# Fitting a nanobody to a MarR-type helix-turn-helix protein

The target is an HTH marR-type domain-containing protein from Actinomycetes. Its binding site mixes nonpolar proline, alanine and leucine side chains with acidic residues and exposed backbone. A binder has to cover the greasy patches without leaving the neighbouring polar groups buried and unpaired.

Target sequence: MSSSDSGRSPARWTFLTNHARVLLMVARDPQVRLRDVAAGIGITERAAQAIVSDLEEAGYLTRTRVGRRNRYSVDPTRRFRHPAEAGVRIESLLDIFTHREDTTSADPGRAQRERPERA

Starting nanobody (VHH): EVQLVESGGGLVQPGGSLTLSCAASGSISHILRMAWYRQAPGKKRELVAGIKSLGSINYMDSVKGRFTISRDNAKNSVYLQMNSLRAEDTAVYYCAARTFNNLNKLYWGQGTLVTVSS

Structure prediction before any mutation:
Amino acid sequence: MSSSDSGRSPARWTFLTNHARVLLMVARDPQVRLRDVAAGIGITERAAQAIVSDLEEAGYLTRTRVGRRNRYSVDPTRRFRHPAEAGVRIESLLDIFTHREDTTSADPGRAQRERPERA
Amino acid sequence: EVQLVESGGGLVQPGGSLTLSCAASGSISHILRMAWYRQAPGKKRELVAGIKSLGSINYMDSVKGRFTISRDNAKNSVYLQMNSLRAEDTAVYYCAARTFNNLNKLYWGQGTLVTVSS
């Protein structure tokens, strides 16, 4: 039965919606392919496309064509949509899920880390 | 692609002051964080001060009370006012930025030399 009410993991709720996950993925990689977004979240590509369209319509992101791919641009100054959080800008969500580099020194023991001189 | 251009470095006597400036340009929409790092010869690059778009500020302990970071969001610029300079503040100072459009990438300037010497 395809509508087993997500019998997968009863009482399996999560704090984030898929809209939040899509927003975070495009913020992390502005040229991410929608099939990779869909795979990363575990939804169909059609569902991911619908979410991108929702976010664009609401002003959380824009997309432009660059060659064969879209490039996404996130507007972090938009507020959360639900009245319970409307006093908070979406940049707070984005900030939570980035590495905090304010306390990190450039460390030789982090050999995989590239330095700016490659610019 | 984001470009960062620092200015304001130079030679100053101990106890003196300098203001560093950094302007961001290029493919920017909104900058999450701008920061100053420094690297003295033979030492690791270290965070000096950072400021987020919402105004949150942090300083390394040795510069608290002497350095002040500020930003002008309209100009996509960050400033570092350095007072009571000491010989140990001698370093190349680098501007760095993180944008909301590519959270996994840190952009760097070319650096500006600050020398504190009698």

All structures and binding changes here come from computational prediction, and none is measured at the bench. Numbering is sequential along each chain and follows no antibody scheme. Each trial makes its swaps in the incumbent, the best nanobody so far, and target residues are always labelled as such.

## Trial 1: T99H and F100Y

In CDR3, T99 has no steady contact, while F100 rests against target P76, E91 and L94. The paired change is predicted to hurt binding. No reliable pose emerges. A hydroxyl may be unwelcome in that largely nonpolar patch, but the two swaps cannot be separated.

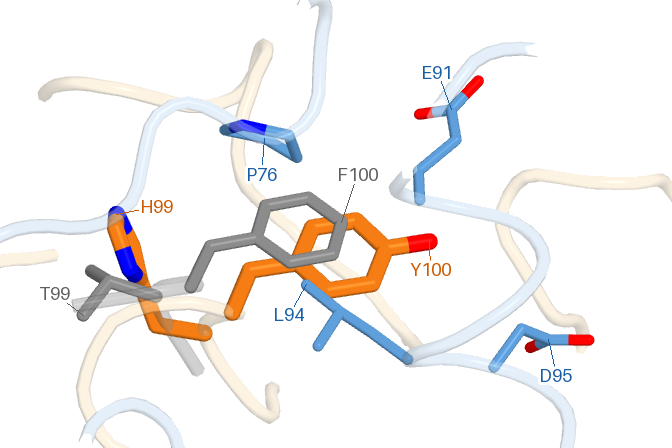
F100Y and T99H near target P76, E91, L94 and D95, with old side chains gray, new ones orange and target residues blue. These views use one predicted model apiece and draw its polar contacts as dashes; some don't hold up in repeat predictions, and the text doesn't count them.

## Trial 2: L54Y, N58R and L103H

In CDR2, L54 touches target E91 and N58 hydrogen-bonds to the backbone of target D102. In CDR3, L103 pairs backbones with target A27 and lies against target A27, R28 and T98. Should these swaps be made, recognition is expected to deteriorate. The variant cannot be placed with confidence, leaving the cause open.

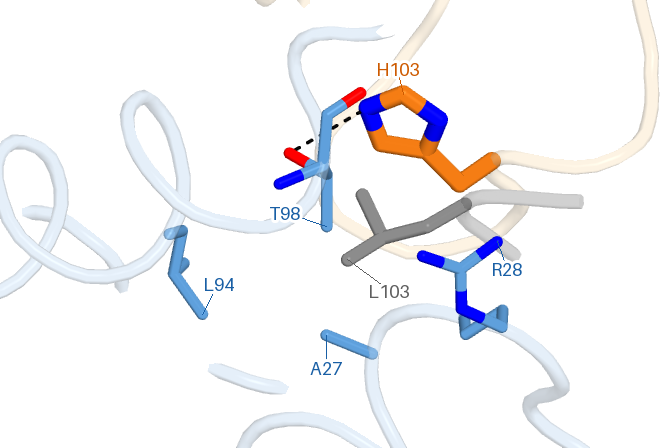
L103H beside target A27, R28, L94 and T98.

## Trial 3: H30F and L103I

H30 in CDR1 leans on target P76, and L103 meets target A27, R28 and T98. Modelling suggests that, upon these swaps, the binder loses affinity. Its pose is uncertain. Isoleucine's branching near the main chain might disturb the backbone pairing, though H30F could equally be responsible.

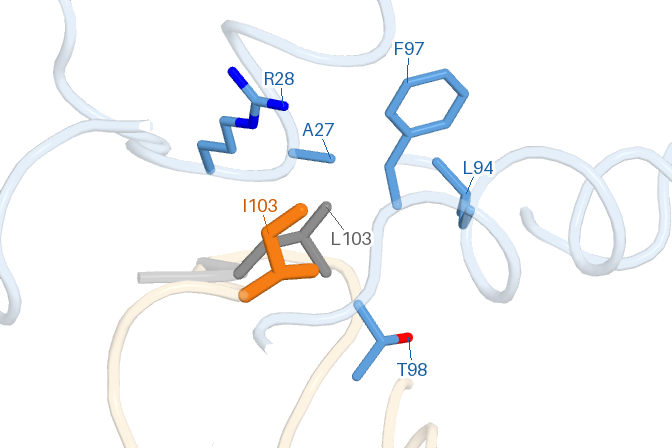
L103I among target A27, R28, L94, F97 and T98.

## Trial 4: H30S and N101D

H30 contacts target P76, while N101 in CDR3 hydrogen-bonds to target S73 and the backbone of target V74. With both swaps, the binder is predicted to grip worse. There is no dependable pose. Plausibly, serine covers less of the proline, or aspartate fails to replace the amide as a hydrogen-bond donor.

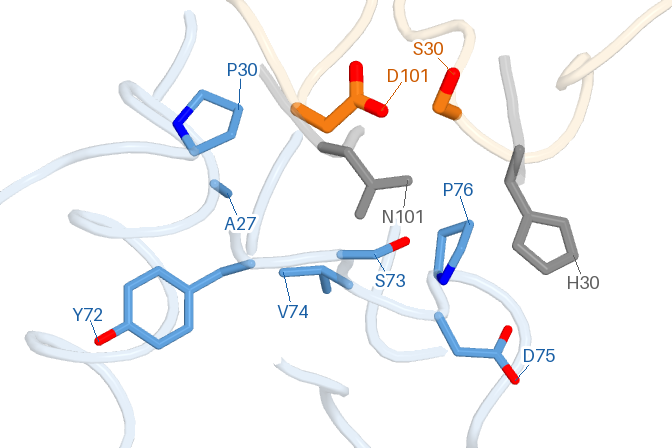
N101D and H30S near target S73, V74, D75 and P76.

## Trial 5: N58Y

N58 touches target D102 and bonds to its backbone. The swap seems to do nothing to predicted binding, so the starting design remains the incumbent. The pose shifts, Y58 finds no steady partner, and binder R33 stops packing against target D102. The asparagine's contacts therefore look dispensable.

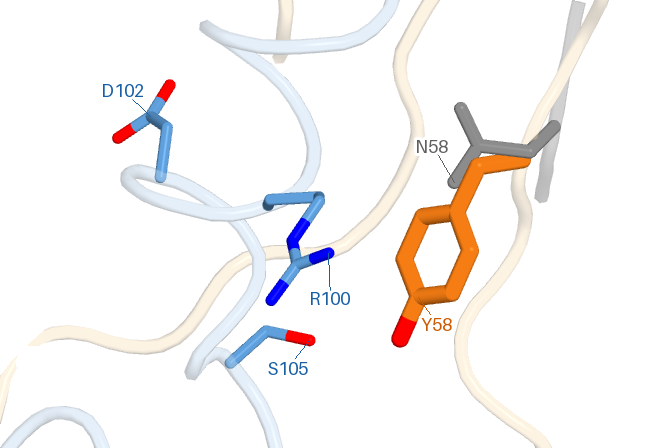
N58Y near target R100, D102 and S105.

## Trial 6: L103Y

L103 sits against target A27, R28 and T98, with a backbone bond to the alanine. The L103Y change helps predicted binding and gives a new incumbent.

In a shifted pose, Y103 keeps those contacts, hydrogen-bonds to the backbone of target L24, pairs backbones with target R28 and reaches target E101. A longer ring with a polar tip probably suits this mix of packing surface and exposed backbone. Elsewhere, binder R98 and N101 gain packing, while K52 loses its salt bridge to target D95.

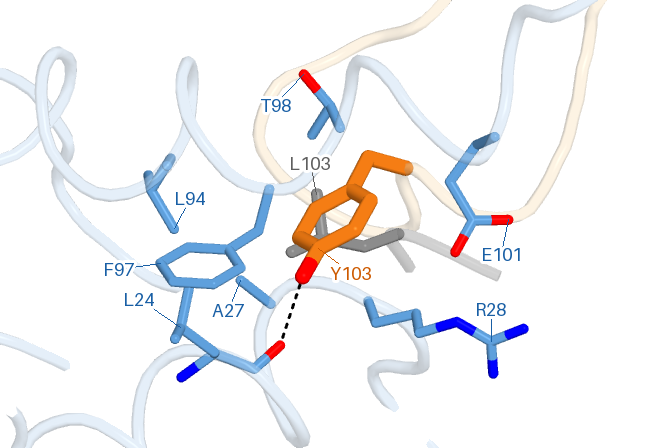
L103Y with target L24, A27, R28, T98 and E101.

## Trial 7: L32Y

L32 in CDR1 lies on target D95 and T98. Should L32Y be made, modelled recognition will deteriorate. Y32 hydrogen-bonds to target T98 and D102, and as the pose moves, binder K52 trades its bond to the backbone of target D95 for a salt bridge. The contacts do not explain the loss, and they show that added hydrogen bonds need not improve a design.

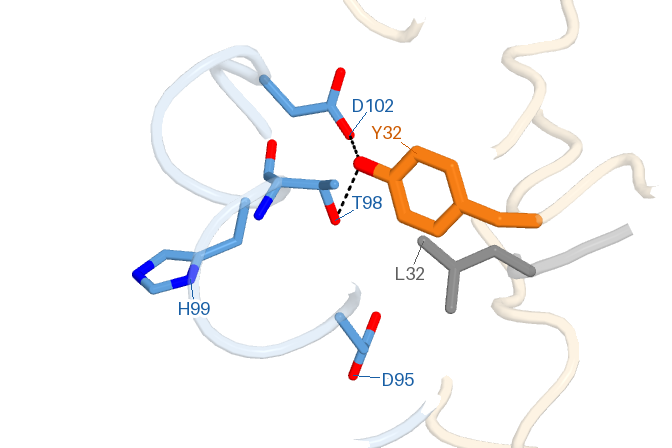
L32Y beside target D95, T98, H99 and D102.

## Trial 8: Y103L and N104G

Y103 bonds to the backbone of target L24, A27 and R28, and its neighbour N104 both packs and pairs backbones with target R28. Modelling suggests that the binder loses affinity upon these swaps.

L103 retains its bond to target A27 and G104 its bond to target R28, but neither packs against the arginine. Binder K52 and R98 also shed packing in the altered pose, although K52 regains its salt bridge. Thinner coverage of the target is a likely cause.

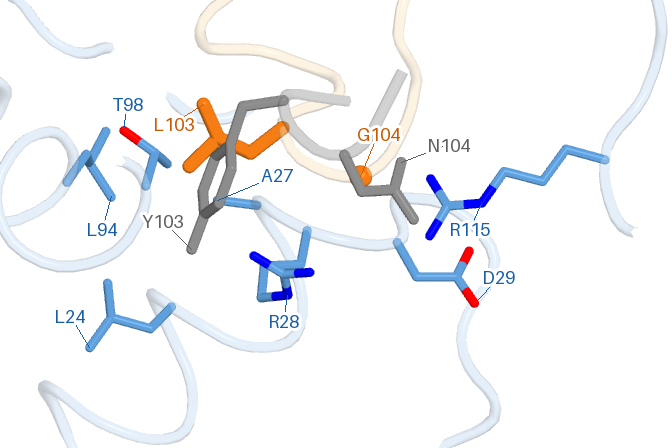
Y103L and N104G near target L24, A27, R28 and T98.

## Trial 9: S53E and L54N

In CDR2, S53 grazes target E91 and L54 now rests on target S92. With these swaps, the computed grip is far worse. No trustworthy pose results. Glutamate may be repelled by target E91 and D95, and losing leucine's nonpolar surface may also cost.

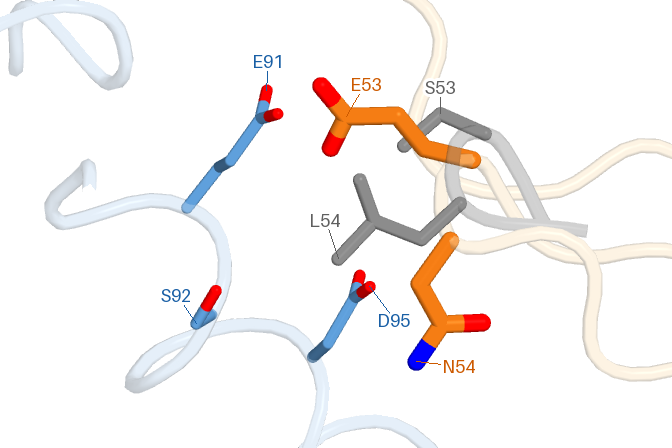
L54N and S53E, laid onto the earlier design's pose, near target E91, S92 and D95.

## Trial 10: F100L

F100 nestles among target P76, E91 and L94. The swap seems to hurt in the prediction. The new contacts are unresolved, but this lone swap suggests that hydrophobicity is not enough and that the patch prefers a broad, flat ring.

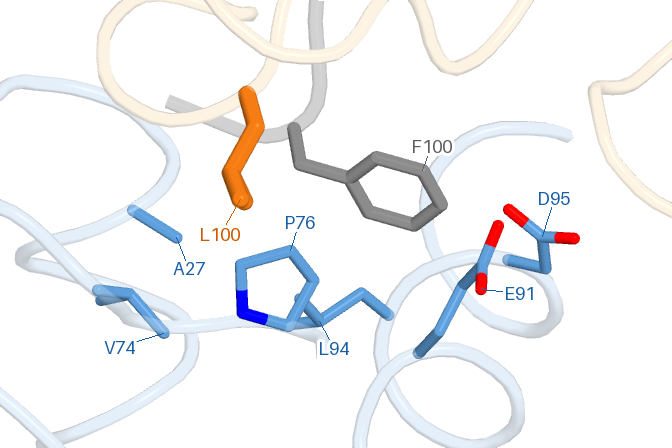
F100L among target V74, P76, E91 and L94.

## Trial 11: F100L and Y103F

F100 covers the patch around target P76, while Y103 hydrogen-bonds to the backbone of target L24. The combined change is predicted to hurt binding severely. No pose is convincing. The drop exceeds that for F100L alone, hinting that the tyrosine hydroxyl matters in this incumbent.

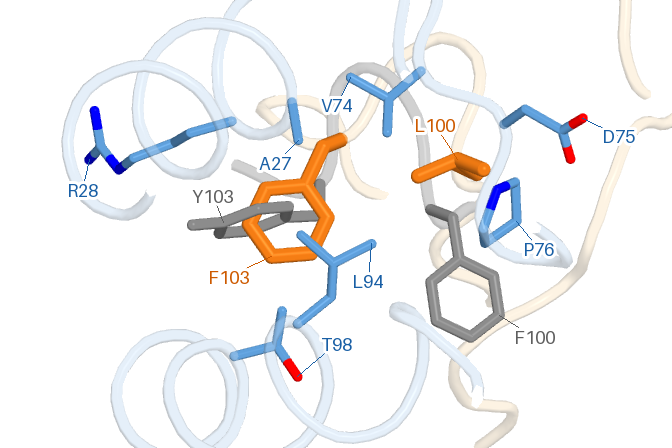
Y103F and F100L, laid onto the earlier design's pose, near target A27, R28, P76 and L94.

## Trial 12: R33S and N102E

R33 in CDR1 forms a salt bridge with target D102. Binder N102, in CDR3, touches target P30 and pairs backbones with target A27. Should both swaps be made, recognition is expected to improve, and both pass into the incumbent.

The pose adjusts, and E102 keeps the asparagine's contacts while adding a salt bridge to target R71. S33 only brushes target D102. The new charge pair may drive the gain, but removing the bulky arginine could also contribute.

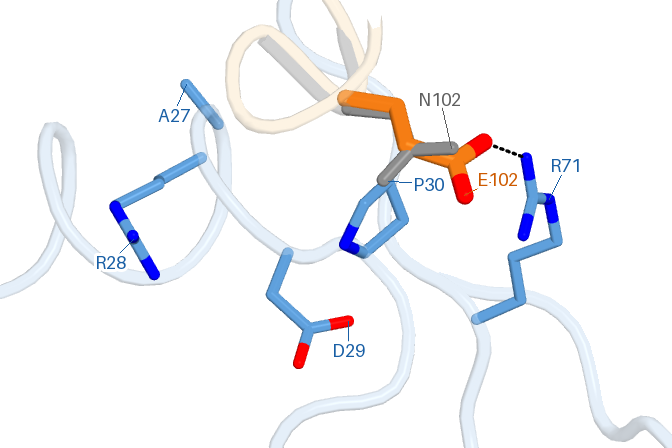
N102E with target A27, P30 and R71.

## Trial 13: F100M, E102W and N104W

F100 contacts target P76, E91 and L94, E102 bridges to target R71, and N104 lies against target R28. Modelling suggests a large loss of affinity upon these swaps. The binder has no well-defined placement. The missing phenyl ring, the lost charge and crowding by two tryptophans are all possible causes.

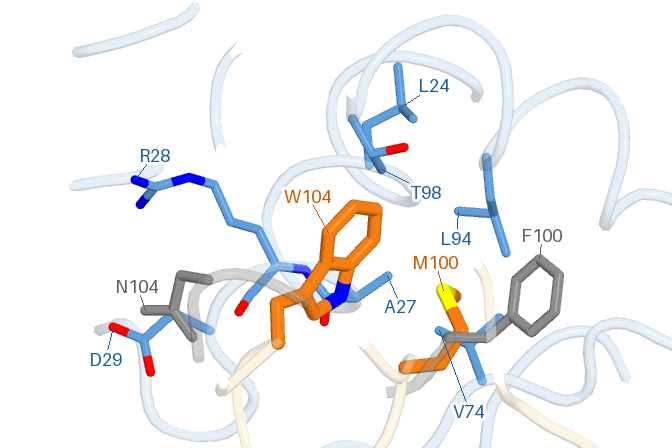
F100M and N104W, laid onto the earlier design's pose, near target A27, R28, V74 and L94.

## Trial 14: L32Y, E102H and Y103L

L32 touches target D95 and T98, E102 meets target A27, P30 and R71, and Y103 bonds to target L24, A27 and R28. With these swaps, the binder is predicted to grip far better and becomes the incumbent.

Y32 keeps the leucine's packing and hydrogen-bonds to target D95. H102 holds target A27 and P30 without the salt bridge, and L103 retains only target A27. In the shifted pose, K52 bridges to target D95 instead of bonding to its backbone, L54 moves from target S92 to E91, and N101 bonds to target S73. R98 loses a bond to the backbone of target E101.

L32Y and Y103L each appear in an earlier, poorer variant, so context seems to matter. Perhaps S33 or the new pose lets Y32 sit differently, but no single swap can take the credit.

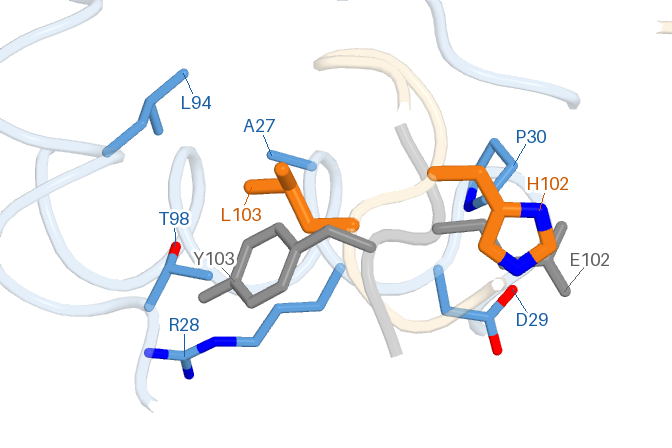
Y103L and E102H near target A27, R28, P30 and T98, with the old binder laid onto the new pose.

## Trial 15: G50Q

G50 in CDR2 makes no lasting target contact. The swap seems to do nothing to computed binding and is not kept. Q50 reaches target E101, framework Y37 hydrogen-bonds to that same residue, and R98 moves its salt bridge from target D102 to E101. The shifted pose may simply exchange contacts of similar worth.

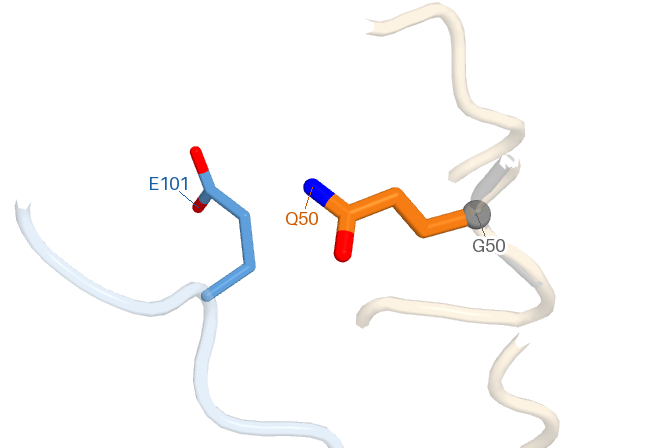
G50Q beside target E101, with the old binder laid onto the new pose.

## Trial 16: H102N

H102 lies on target P30 and pairs backbones with target A27. The H102N change hurts predicted binding. N102 still touches the proline, but the pose shifts and the backbone bond disappears. Asparagine makes that bond in an earlier incumbent, so histidine's advantage may lie in steadying this particular loop arrangement.

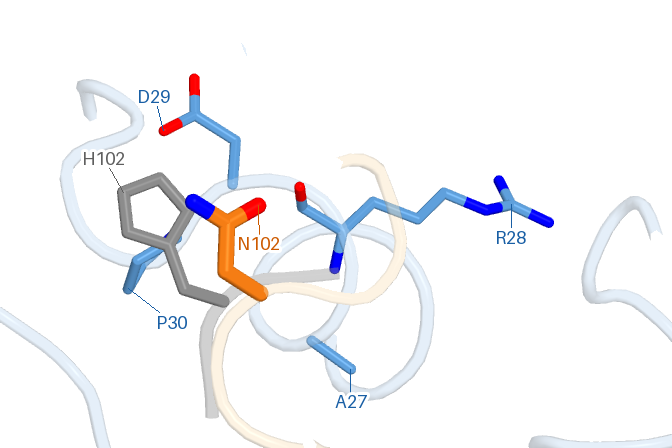
H102N beside target A27, R28, D29 and P30.

## Trial 17: G50H and N58D

Neither G50 nor N58 has a steady partner in the incumbent. Should both swaps be made, recognition is expected to continue about unaltered, and the incumbent stands. H50 contacts target E101 and D58 skims target T103. As the pose moves, framework Y37 and L47 gain contacts while R98 loses its salt bridge to target D102, changes that may cancel.

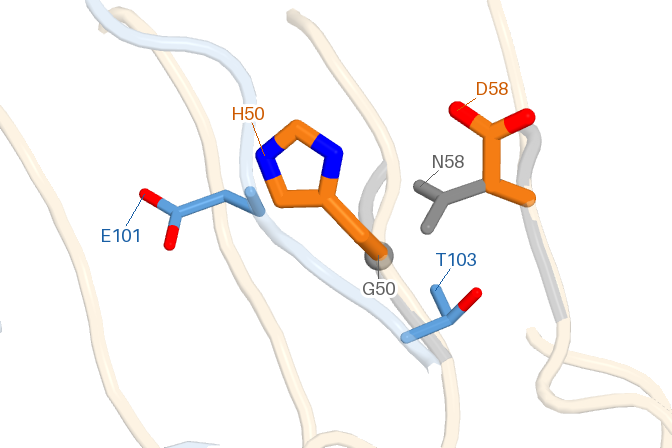
N58D and G50H near target E101 and T103, with the old binder laid onto the new pose.

## The best design and what the target wants

The trial 14 variant ranks highest, with a confidently modelled interface and far better predicted binding than the start. Its net swaps are L32Y, R33S and N102H.

Final sequence: EVQLVESGGGLVQPGGSLTLSCAASGSISHIYSMAWYRQAPGKKRELVAGIKSLGSINYMDSVKGRFTISRDNAKNSVYLQMNSLRAEDTAVYYCAARTFNHLNKLYWGQGTLVTVSS

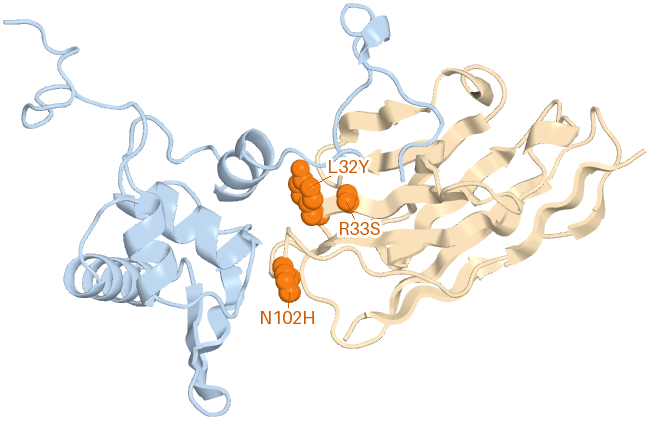
The whole final complex, with the target pale blue, the binder pale orange and side chains that differ from the start as orange spheres.

The predictions favor an interface carried by CDR3. They prefer phenylalanine at 100 against target P76, E91 and L94, and they retain an amide at 101 for target S73 and V74. Binder residues 102 to 104 pair with the backbone of target A27 and R28, with histidine preferred over asparagine at 102. Position 103 depends on its surroundings: tyrosine is better in the starting background, yet leucine serves in the best combination.

Around this core, the favored design meets the acidic surface with hydrogen-bond donors and positive charges: Y32 and K52 at target D95, and R98 at target D102. H30 and L54 supply packing, and position 33 is small.

The predictions argue against replacing F100 with an aliphatic side chain and, less certainly because the swaps come in groups, against acids at 53 or 101. The swaps tried at 50 and 58 bring no predicted benefit, even where they add contacts.